# Substitutions in a minibinder against phosphoribosylglycinamide formyltransferase 1

An arginine in a surface loop marked one end of the site on phosphoribosylglycinamide formyltransferase 1 from Bdellovibrionales, an enzyme of purine synthesis. The site continued along a neighbouring helix and faced a 65-residue binder. All structures and binding changes described here were computed, not measured.

Target: MLGTRKPKNSAVFISGGGSTLQALLEHQMSSSIRLVVSNRKKAAGLLKAKRFGCQTFYFGKEQSYSDLSQKLTSMKIEAIFLAGFMKILPEDFVADWEGKIFNIHPSLLPEFPGLNSFERSFQSGSRVGATIHAVNHKMDEGQIFLQKEVPLLKIVQNKKRDHSVQMAEIALRQTEQHLLREFSIRKWI

Starting binder: MTDEEIDKLSDLEAFKLFLKLYSKYENKKLEKGPSPEIQRMLKELEDMTDEEFKEFLKEEKKKQQ

Modelled complex:
Amino acid sequence: MLGTRKPKNSAVFISGGGSTLQALLEHQMSSSIRLVVSNRKKAAGLLKAKRFGCQTFYFGKEQSYSDLSQKLTSMKIEAIFLAGFMKILPEDFVADWEGKIFNIHPSLLPEFPGLNSFERSFQSGSRVGATIHAVNHKMDEGQIFLQKEVPLLKIVQNKKRDHSVQMAEIALRQTEQHLLREFSIRKWI
Amino acid sequence: MTDEEIDKLSDLEAFKLFLKLYSKYENKKLEKGPSPEIQRMLKELEDMTDEEFKEFLKEEKKKQQ
């Protein structure tokens, strides 16, 4: 356990459809999520945020990360969850929010950090899974909070299957959903 | 069931088996029923053909977006 309490107010950062955001909103975390930030004005996940009663904020090219920090502070945000957010956070921003930024990564870190981790782990025949970790200045190297391997993957993982990649990816998503449910009931900070 | 028997299943049959066992495995640990998402998928797959399964996989991938 990394923390001693749950945040009273949290924000979720997205860039797209918000499937991870929706999972967080459907679990216990929904009571703390106050703000959904997107770097893309038309991200479908913003509609999901509004349906669940969250305030939304478009973080566009004209705004600095200092502006973003001011918005977050004004809403008394205590934690940030990166849920498919496709921008690299600047080191100064990460430092200002040290210990309060969390991400879900589709590998069993420290295995397969970085891009295309599902594809790399699946094609190598390695274990497939997901990790929720704290974000620090080095990509995918923050303290591991929760981790889960996809169980029973061998049933669908076979070179001879035409759809093995697609089936395994769905299996990973189900395992991510389980992991997000577990995270939502834990103490983070 | 043996690894050889599993390898003979079609992709659709293997996926249905996976979802059933995955749900049983996870539910025993959590003392909860199958997730709504898994229940939905199992119901959709119940009488599905292989061609319908291809479309199902495409639709599920769109949901990741």

Substitutions refer to the binder, and residues numbered above 65 belong to the target. Each mutant was built on, and compared with, the running best.

## The Arg161 loop and the adjoining helix

A14V+K61R was a predicted winner for binding. In the binder's second helix, Ala14 had only grazed the target, whereas Val14 rested against Ile155, Arg161 and Met167, plausibly filling spare room. In the fourth helix, Arg61 preserved the lysine's salt bridge to Glu169 and also reached Gln166. Both were carried forward, their individual contributions unresolved.

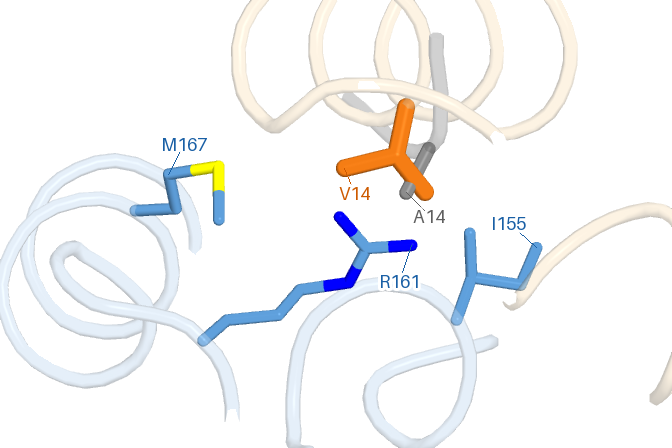
A14V beside target Ile155, Arg161 and Met167, with the old side chain gray, the new one orange and target residues blue. In every panel, a dashed line is a polar contact in that particular model; only those that persist from model to model count as bonds in the text.

E26A+F53L was classified as strongly affinity-reducing in the model. Glu26, in a binder loop, had paired with Lys148 and touched His178, while Phe53 had lain against Met167. No reliable pose emerged, so the loss of charge and aromatic bulk was only a possible cause.

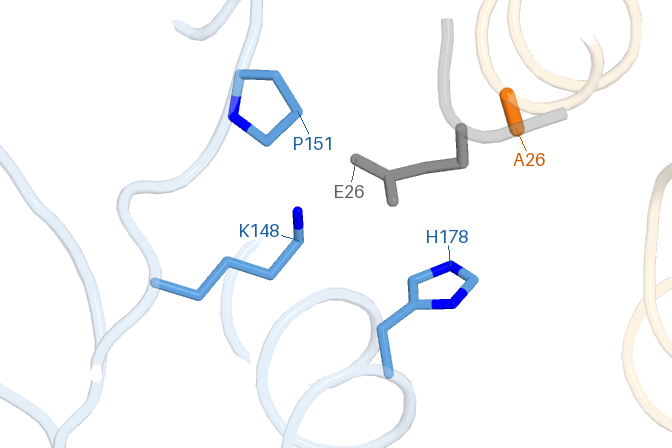
E26A, overlaid on the earlier design's pose, near target Lys148, Pro151 and His178.

For I6D+F18L+E26S, the predicted effect on binding was very unfavorable. Leu18 retained Phe18's contacts with Leu152, Val156 and Ala171 but missed Ile155. Ser26 gave up the Lys148 salt bridge. Asp6 kept its backbone hydrogen bond to Arg161 but set a carboxylate against nonpolar Ile155, possibly a costly pairing.

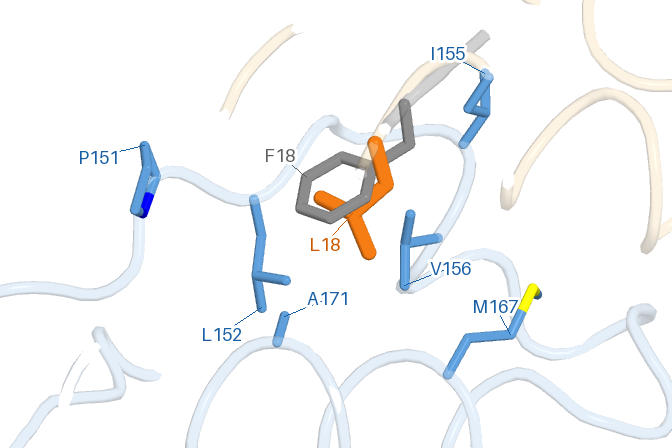
F18L among target Leu152, Ile155, Val156 and Ala171.

Carrying L9Y+K29D+E37K, the binder was expected to attach less firmly. Tyr9 preserved a backbone bond to Arg161, and Asp29 removed a like charge near Lys148 without finding a partner. Lys37 only brushed Gln174, where Glu37 had packed. Weaker packing may have mattered, since Ile38 also left Gln174 and Val14 traded Met167 for Val156.

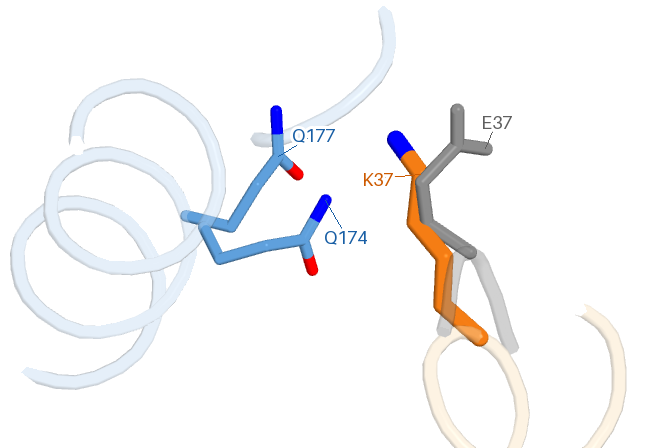
E37K near target Gln174 and Gln177.

The predicted complex with L21I+E60R was much looser, and its pose was uncertain. Leu21 had lain at the fringe of Leu152 and Ile155, and Glu60 against Ile170. An arginine at position 60 might have been repelled by nearby Arg173, Glu60's partner in the starting design.

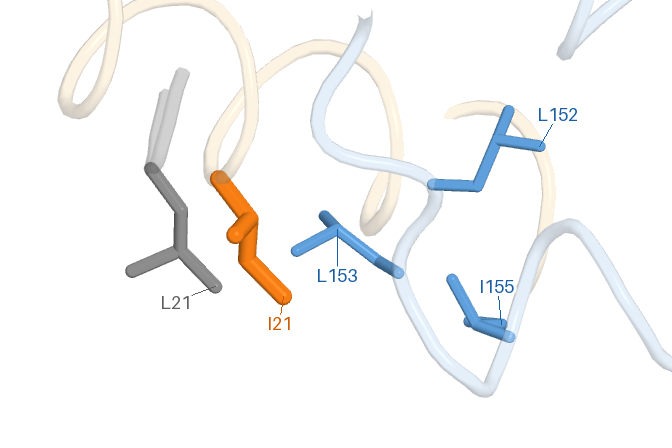
L21I near target Leu152, Leu153 and Ile155.

## The surfaces facing binder Asp11 and Phe18

Adopting D11E+F18S brought a large computed loss of binding, with no dependable pose. Asp11 had formed a salt bridge with Arg161 and hydrogen bonds to His163 and the backbone of Asp162 and His163. Glutamate kept the charge but may have been too long for this arrangement, while serine removed most of Phe18's nonpolar surface.

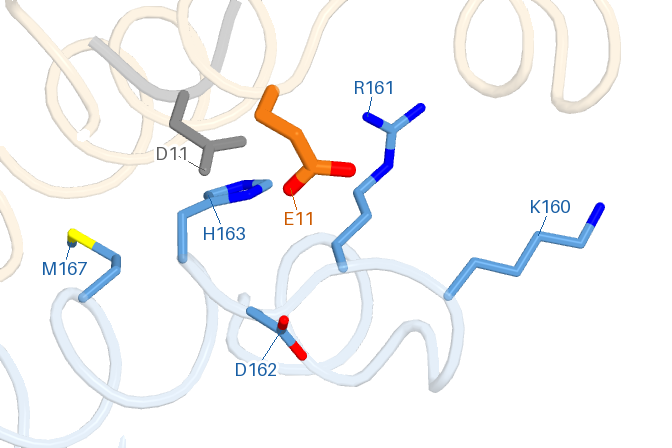
D11E beside target Arg161, Asp162 and His163.

S10D+F18L+E60R was a heavy loser for predicted binding and could not be placed reliably. Ser10 had scarcely reached Arg161, whereas Phe18 and Glu60 had both covered nonpolar side chains. F18L and E60R had each appeared in an earlier unfavorable mutant, but neither was tested alone.

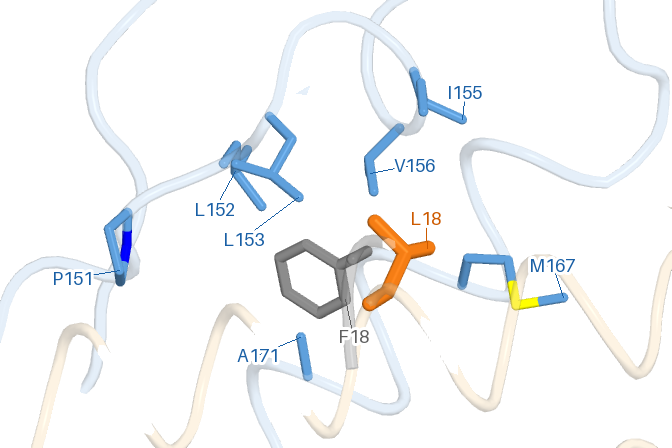
F18L near target Leu152, Ile155, Val156 and Ala171.

D11Y+Q64W fell in the strongly affinity-reducing class of predictions, again without a trustworthy pose. Tyrosine replaced the compact carboxylate at Arg161 with a neutral ring, probably a poor fit for that loop. Tryptophan added bulk where Gln64 had met Arg173.

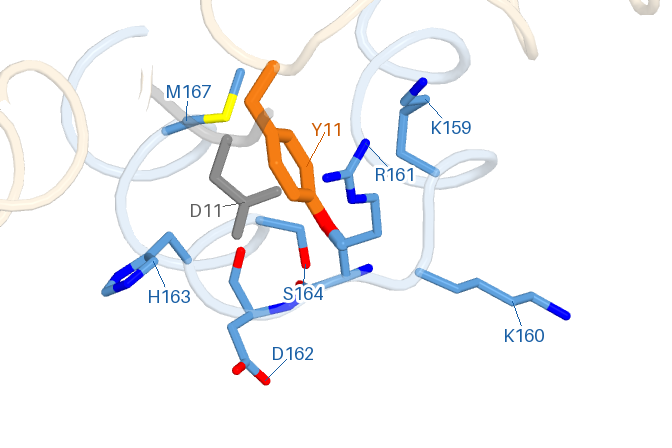
D11Y beside target Arg161, Asp162 and His163.

The modelled effect of S10N+D11N+M41F on binding was sharply unfavorable. Asn11 hydrogen-bonded to Arg161 and the Asp162 backbone but lost the salt bridge and the bonds to His163, suggesting that aspartate's shape was insufficient without its charge. Asn10 remained peripheral, and Phe41 kept Met41's contact with Ile170 but not Gln174.

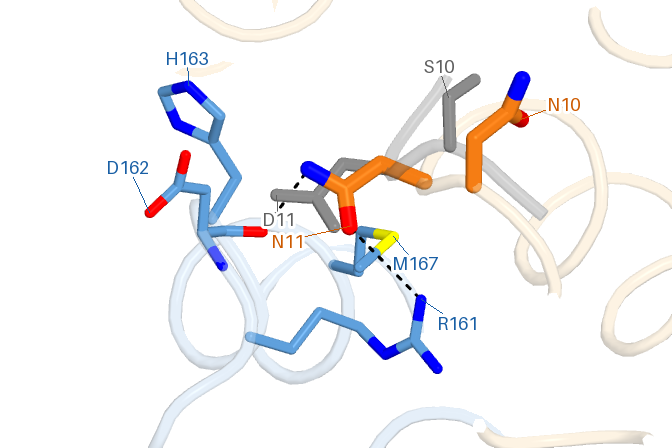
D11N and S10N near target Arg161, Asp162 and His163.

With V14A+F18Y, the binder was predicted to hold about as firmly as before. Ala14 surrendered valine's packing, and Tyr18 kept Phe18's partners except Ile155. Binder Tyr22 lost its hydrogen bonds to Thr175, but new contacts, including a salt bridge from Asp3 to Lys154, may have compensated. The running best was retained.

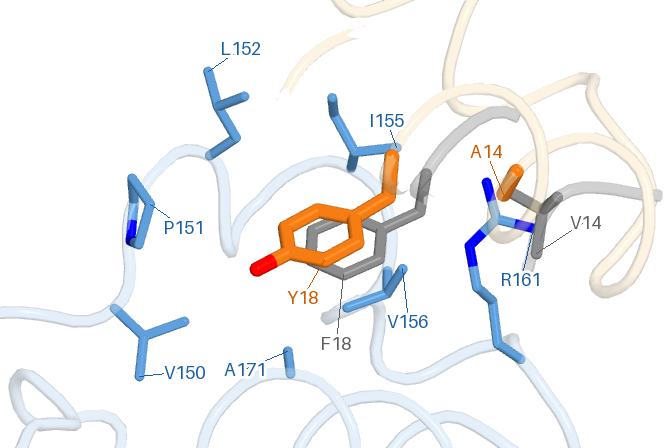
F18Y and V14A near target Leu152, Ile155, Val156 and Arg161.

## The Lys148–Arg181 edge and the central helix face

The modelled complex with S10N+K29E+K32E+I38L was tighter. Lys29 had sat near the like charge of Lys148; Glu29 paired with it, taking over from Glu26, and touched His178. Glu32 bridged to Arg181, where Lys32 had lacked a steady partner. Asn10 and Leu38 made only glancing contact, so charge matching was the likelier explanation. All four substitutions entered the running best.

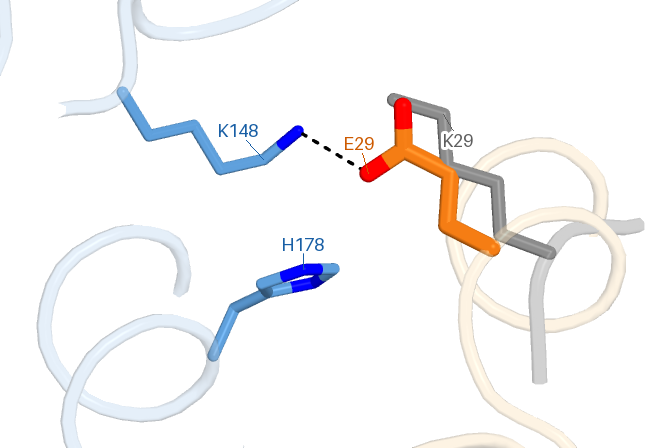
K29E beside target Lys148 and His178.

Introducing D11L+Y22F resulted in a severe predicted loss of binding and no credible pose. Leucine could not reproduce Asp11's polar bonds to the Arg161 loop, and phenylalanine lacked the hydroxyl available to Tyr22 for bonding around Gln174 and Thr175.

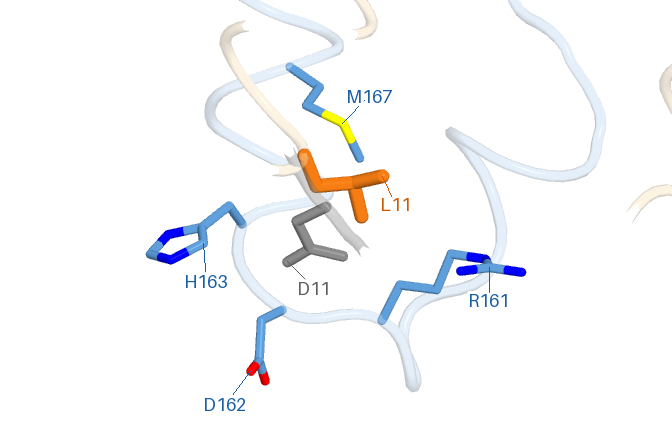
D11L beside target Arg161, Asp162 and His163.

D11E+F18G+L21V+L57M lost badly in predicted binding and left the pose unresolved. Besides lengthening Asp11, it removed the side chain facing Leu152 and Val156, shortened the peripheral Leu21 and altered Leu57, which had rested on His163 and Gln166. No single cause could be assigned.

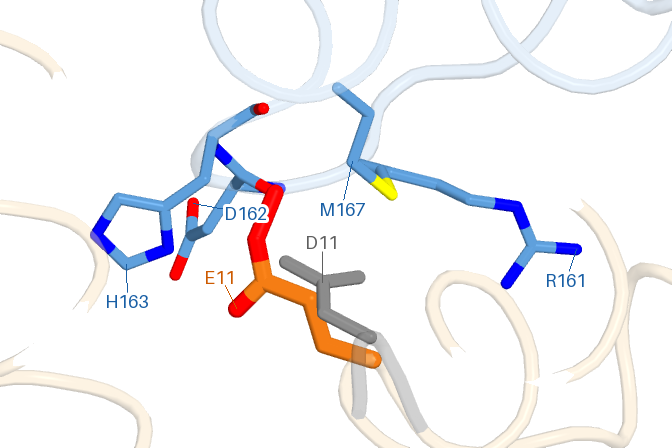
D11E near target Arg161, His163 and Met167.

N10F+E26F+E37D was also computed to reduce affinity greatly, with no reliable placement. Asn10 had contributed little contact, but Glu26 had by then paired with Arg181, and Glu37 had hydrogen-bonded to Gln177. Phenylalanine could not form that salt bridge, and the shorter aspartate may have fallen short of Gln177.

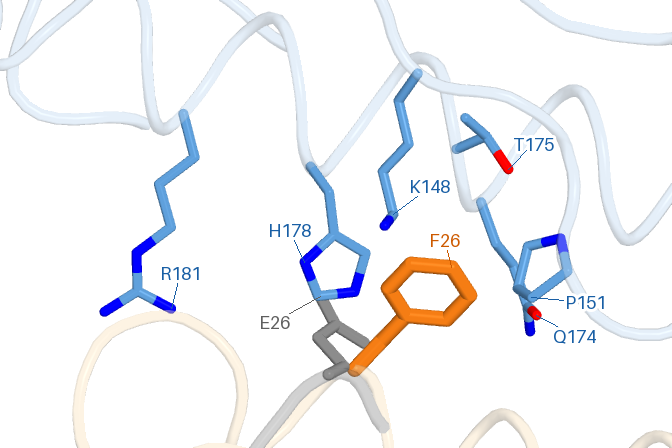
E26F near target Lys148, His178 and Arg181.

For L21I+L30R+L38N+K63L, the predicted effect on binding was unfavorable. Leu30 had packed against His178 and Arg181; Arg30 kept the former contact but brought positive charge beside the latter, a plausible penalty. Binder Gly33 also lost its backbone bond to Arg181. Ile21 gained packing on Leu152, while positions 38 and 63 stayed marginal.

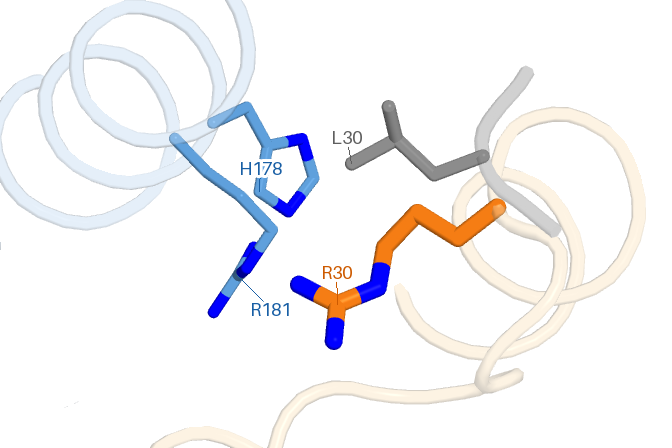
L30R beside target His178 and Arg181.

Bearing I6Y+E29S+E32D, the binder was expected to attach far less firmly. Tyr6 added packing against Ile155, Lys159 and Arg161, and Asp32 preserved the Arg181 salt bridge. Ser29, however, lost Lys148 and His178, and binder Asp11 came close to the like charge of Asp162. These changes may have outweighed the added packing.

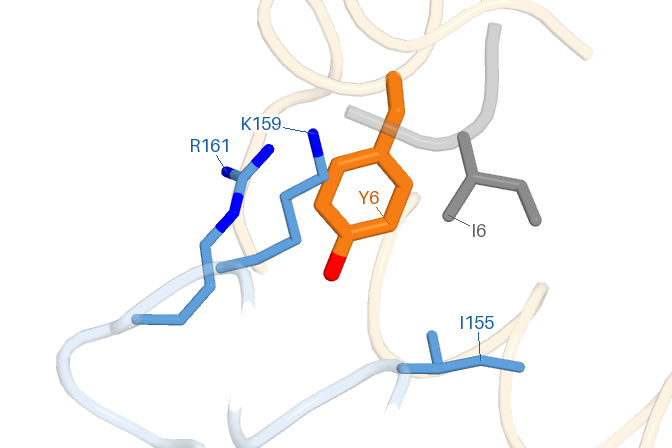
I6Y beside target Ile155, Lys159 and Arg161.

F18I+Y22E+Q64M gave a tighter predicted complex and was retained. Met64 spread across Glu169, Ile170 and Arg173, whereas Gln64 had engaged only Arg173. Ile18 kept just Leu152, and Glu22 touched Gln174 without tyrosine's hydrogen bonds. Ile6 settled against Leu152 and Ile155. Methionine's packing and this rearrangement may have helped, but given the losses, the contacts did not fully explain the gain.

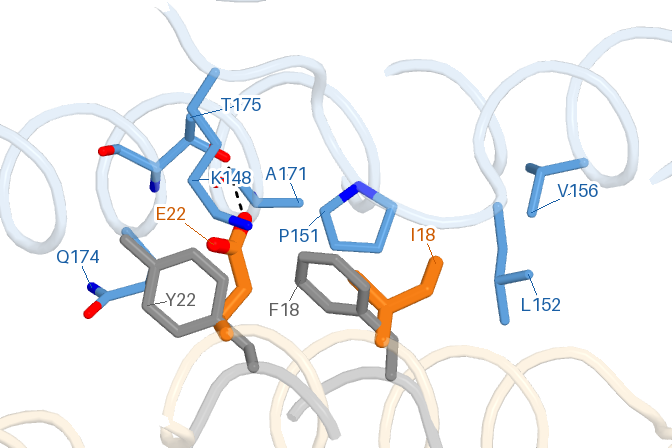
Y22E and F18I near target Pro151, Leu152, Gln174 and Thr175, with the old binder overlaid on the new pose.

## The interface as a whole

The best design combined A14V+K61R, S10N+K29E+K32E+I38L and F18I+Y22E+Q64M. It was predicted to bind far better than the starting binder, with a confidently modelled interface.

Final binder: MTDEEIDKLNDLEVFKLILKLESKYENKELEEGPSPELQRMLKELEDMTDEEFKEFLKEERKKMQ

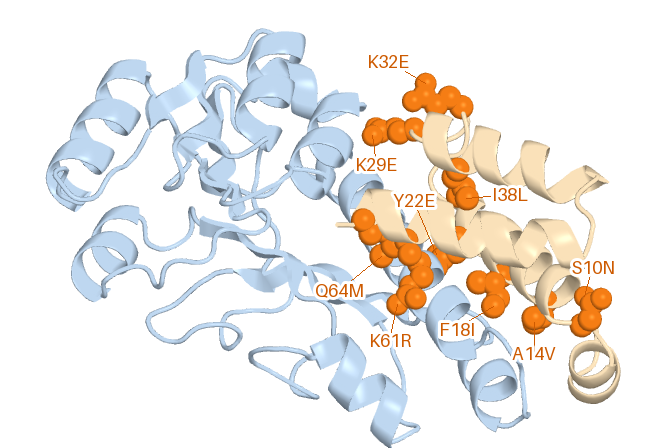
The final complex, with the target pale blue, the binder pale orange and side chains differing from the start as orange spheres.

The predictions favored a short carboxylate at binder position 11, facing Arg161 and the Asp162–His163 backbone. Every mutant that replaced it fared far worse, although each carried other substitutions. Around it, they favored nonpolar cover: Val14, Phe15, Phe53 and Leu57 over Met167, and Ile6, Ile18 and Leu21 over Leu152. Position 18 accepted phenylalanine, tyrosine or isoleucine in the combinations tested, whereas mutants with leucine, serine or glycine did poorly. Tyr22 proved replaceable in one combination.

Along the target helix, the models favored Arg61 opposite Glu169 and a long nonpolar side chain at position 64 over Ile170. Near Lys148 and Arg181 they favored glutamates, though only Glu32 still formed a salt bridge there in the final model. Changes to avoid, on this combined evidence, were replacing Asp11, removing the acid at position 26 or 29, and introducing positive charge at position 30, 37 or 60.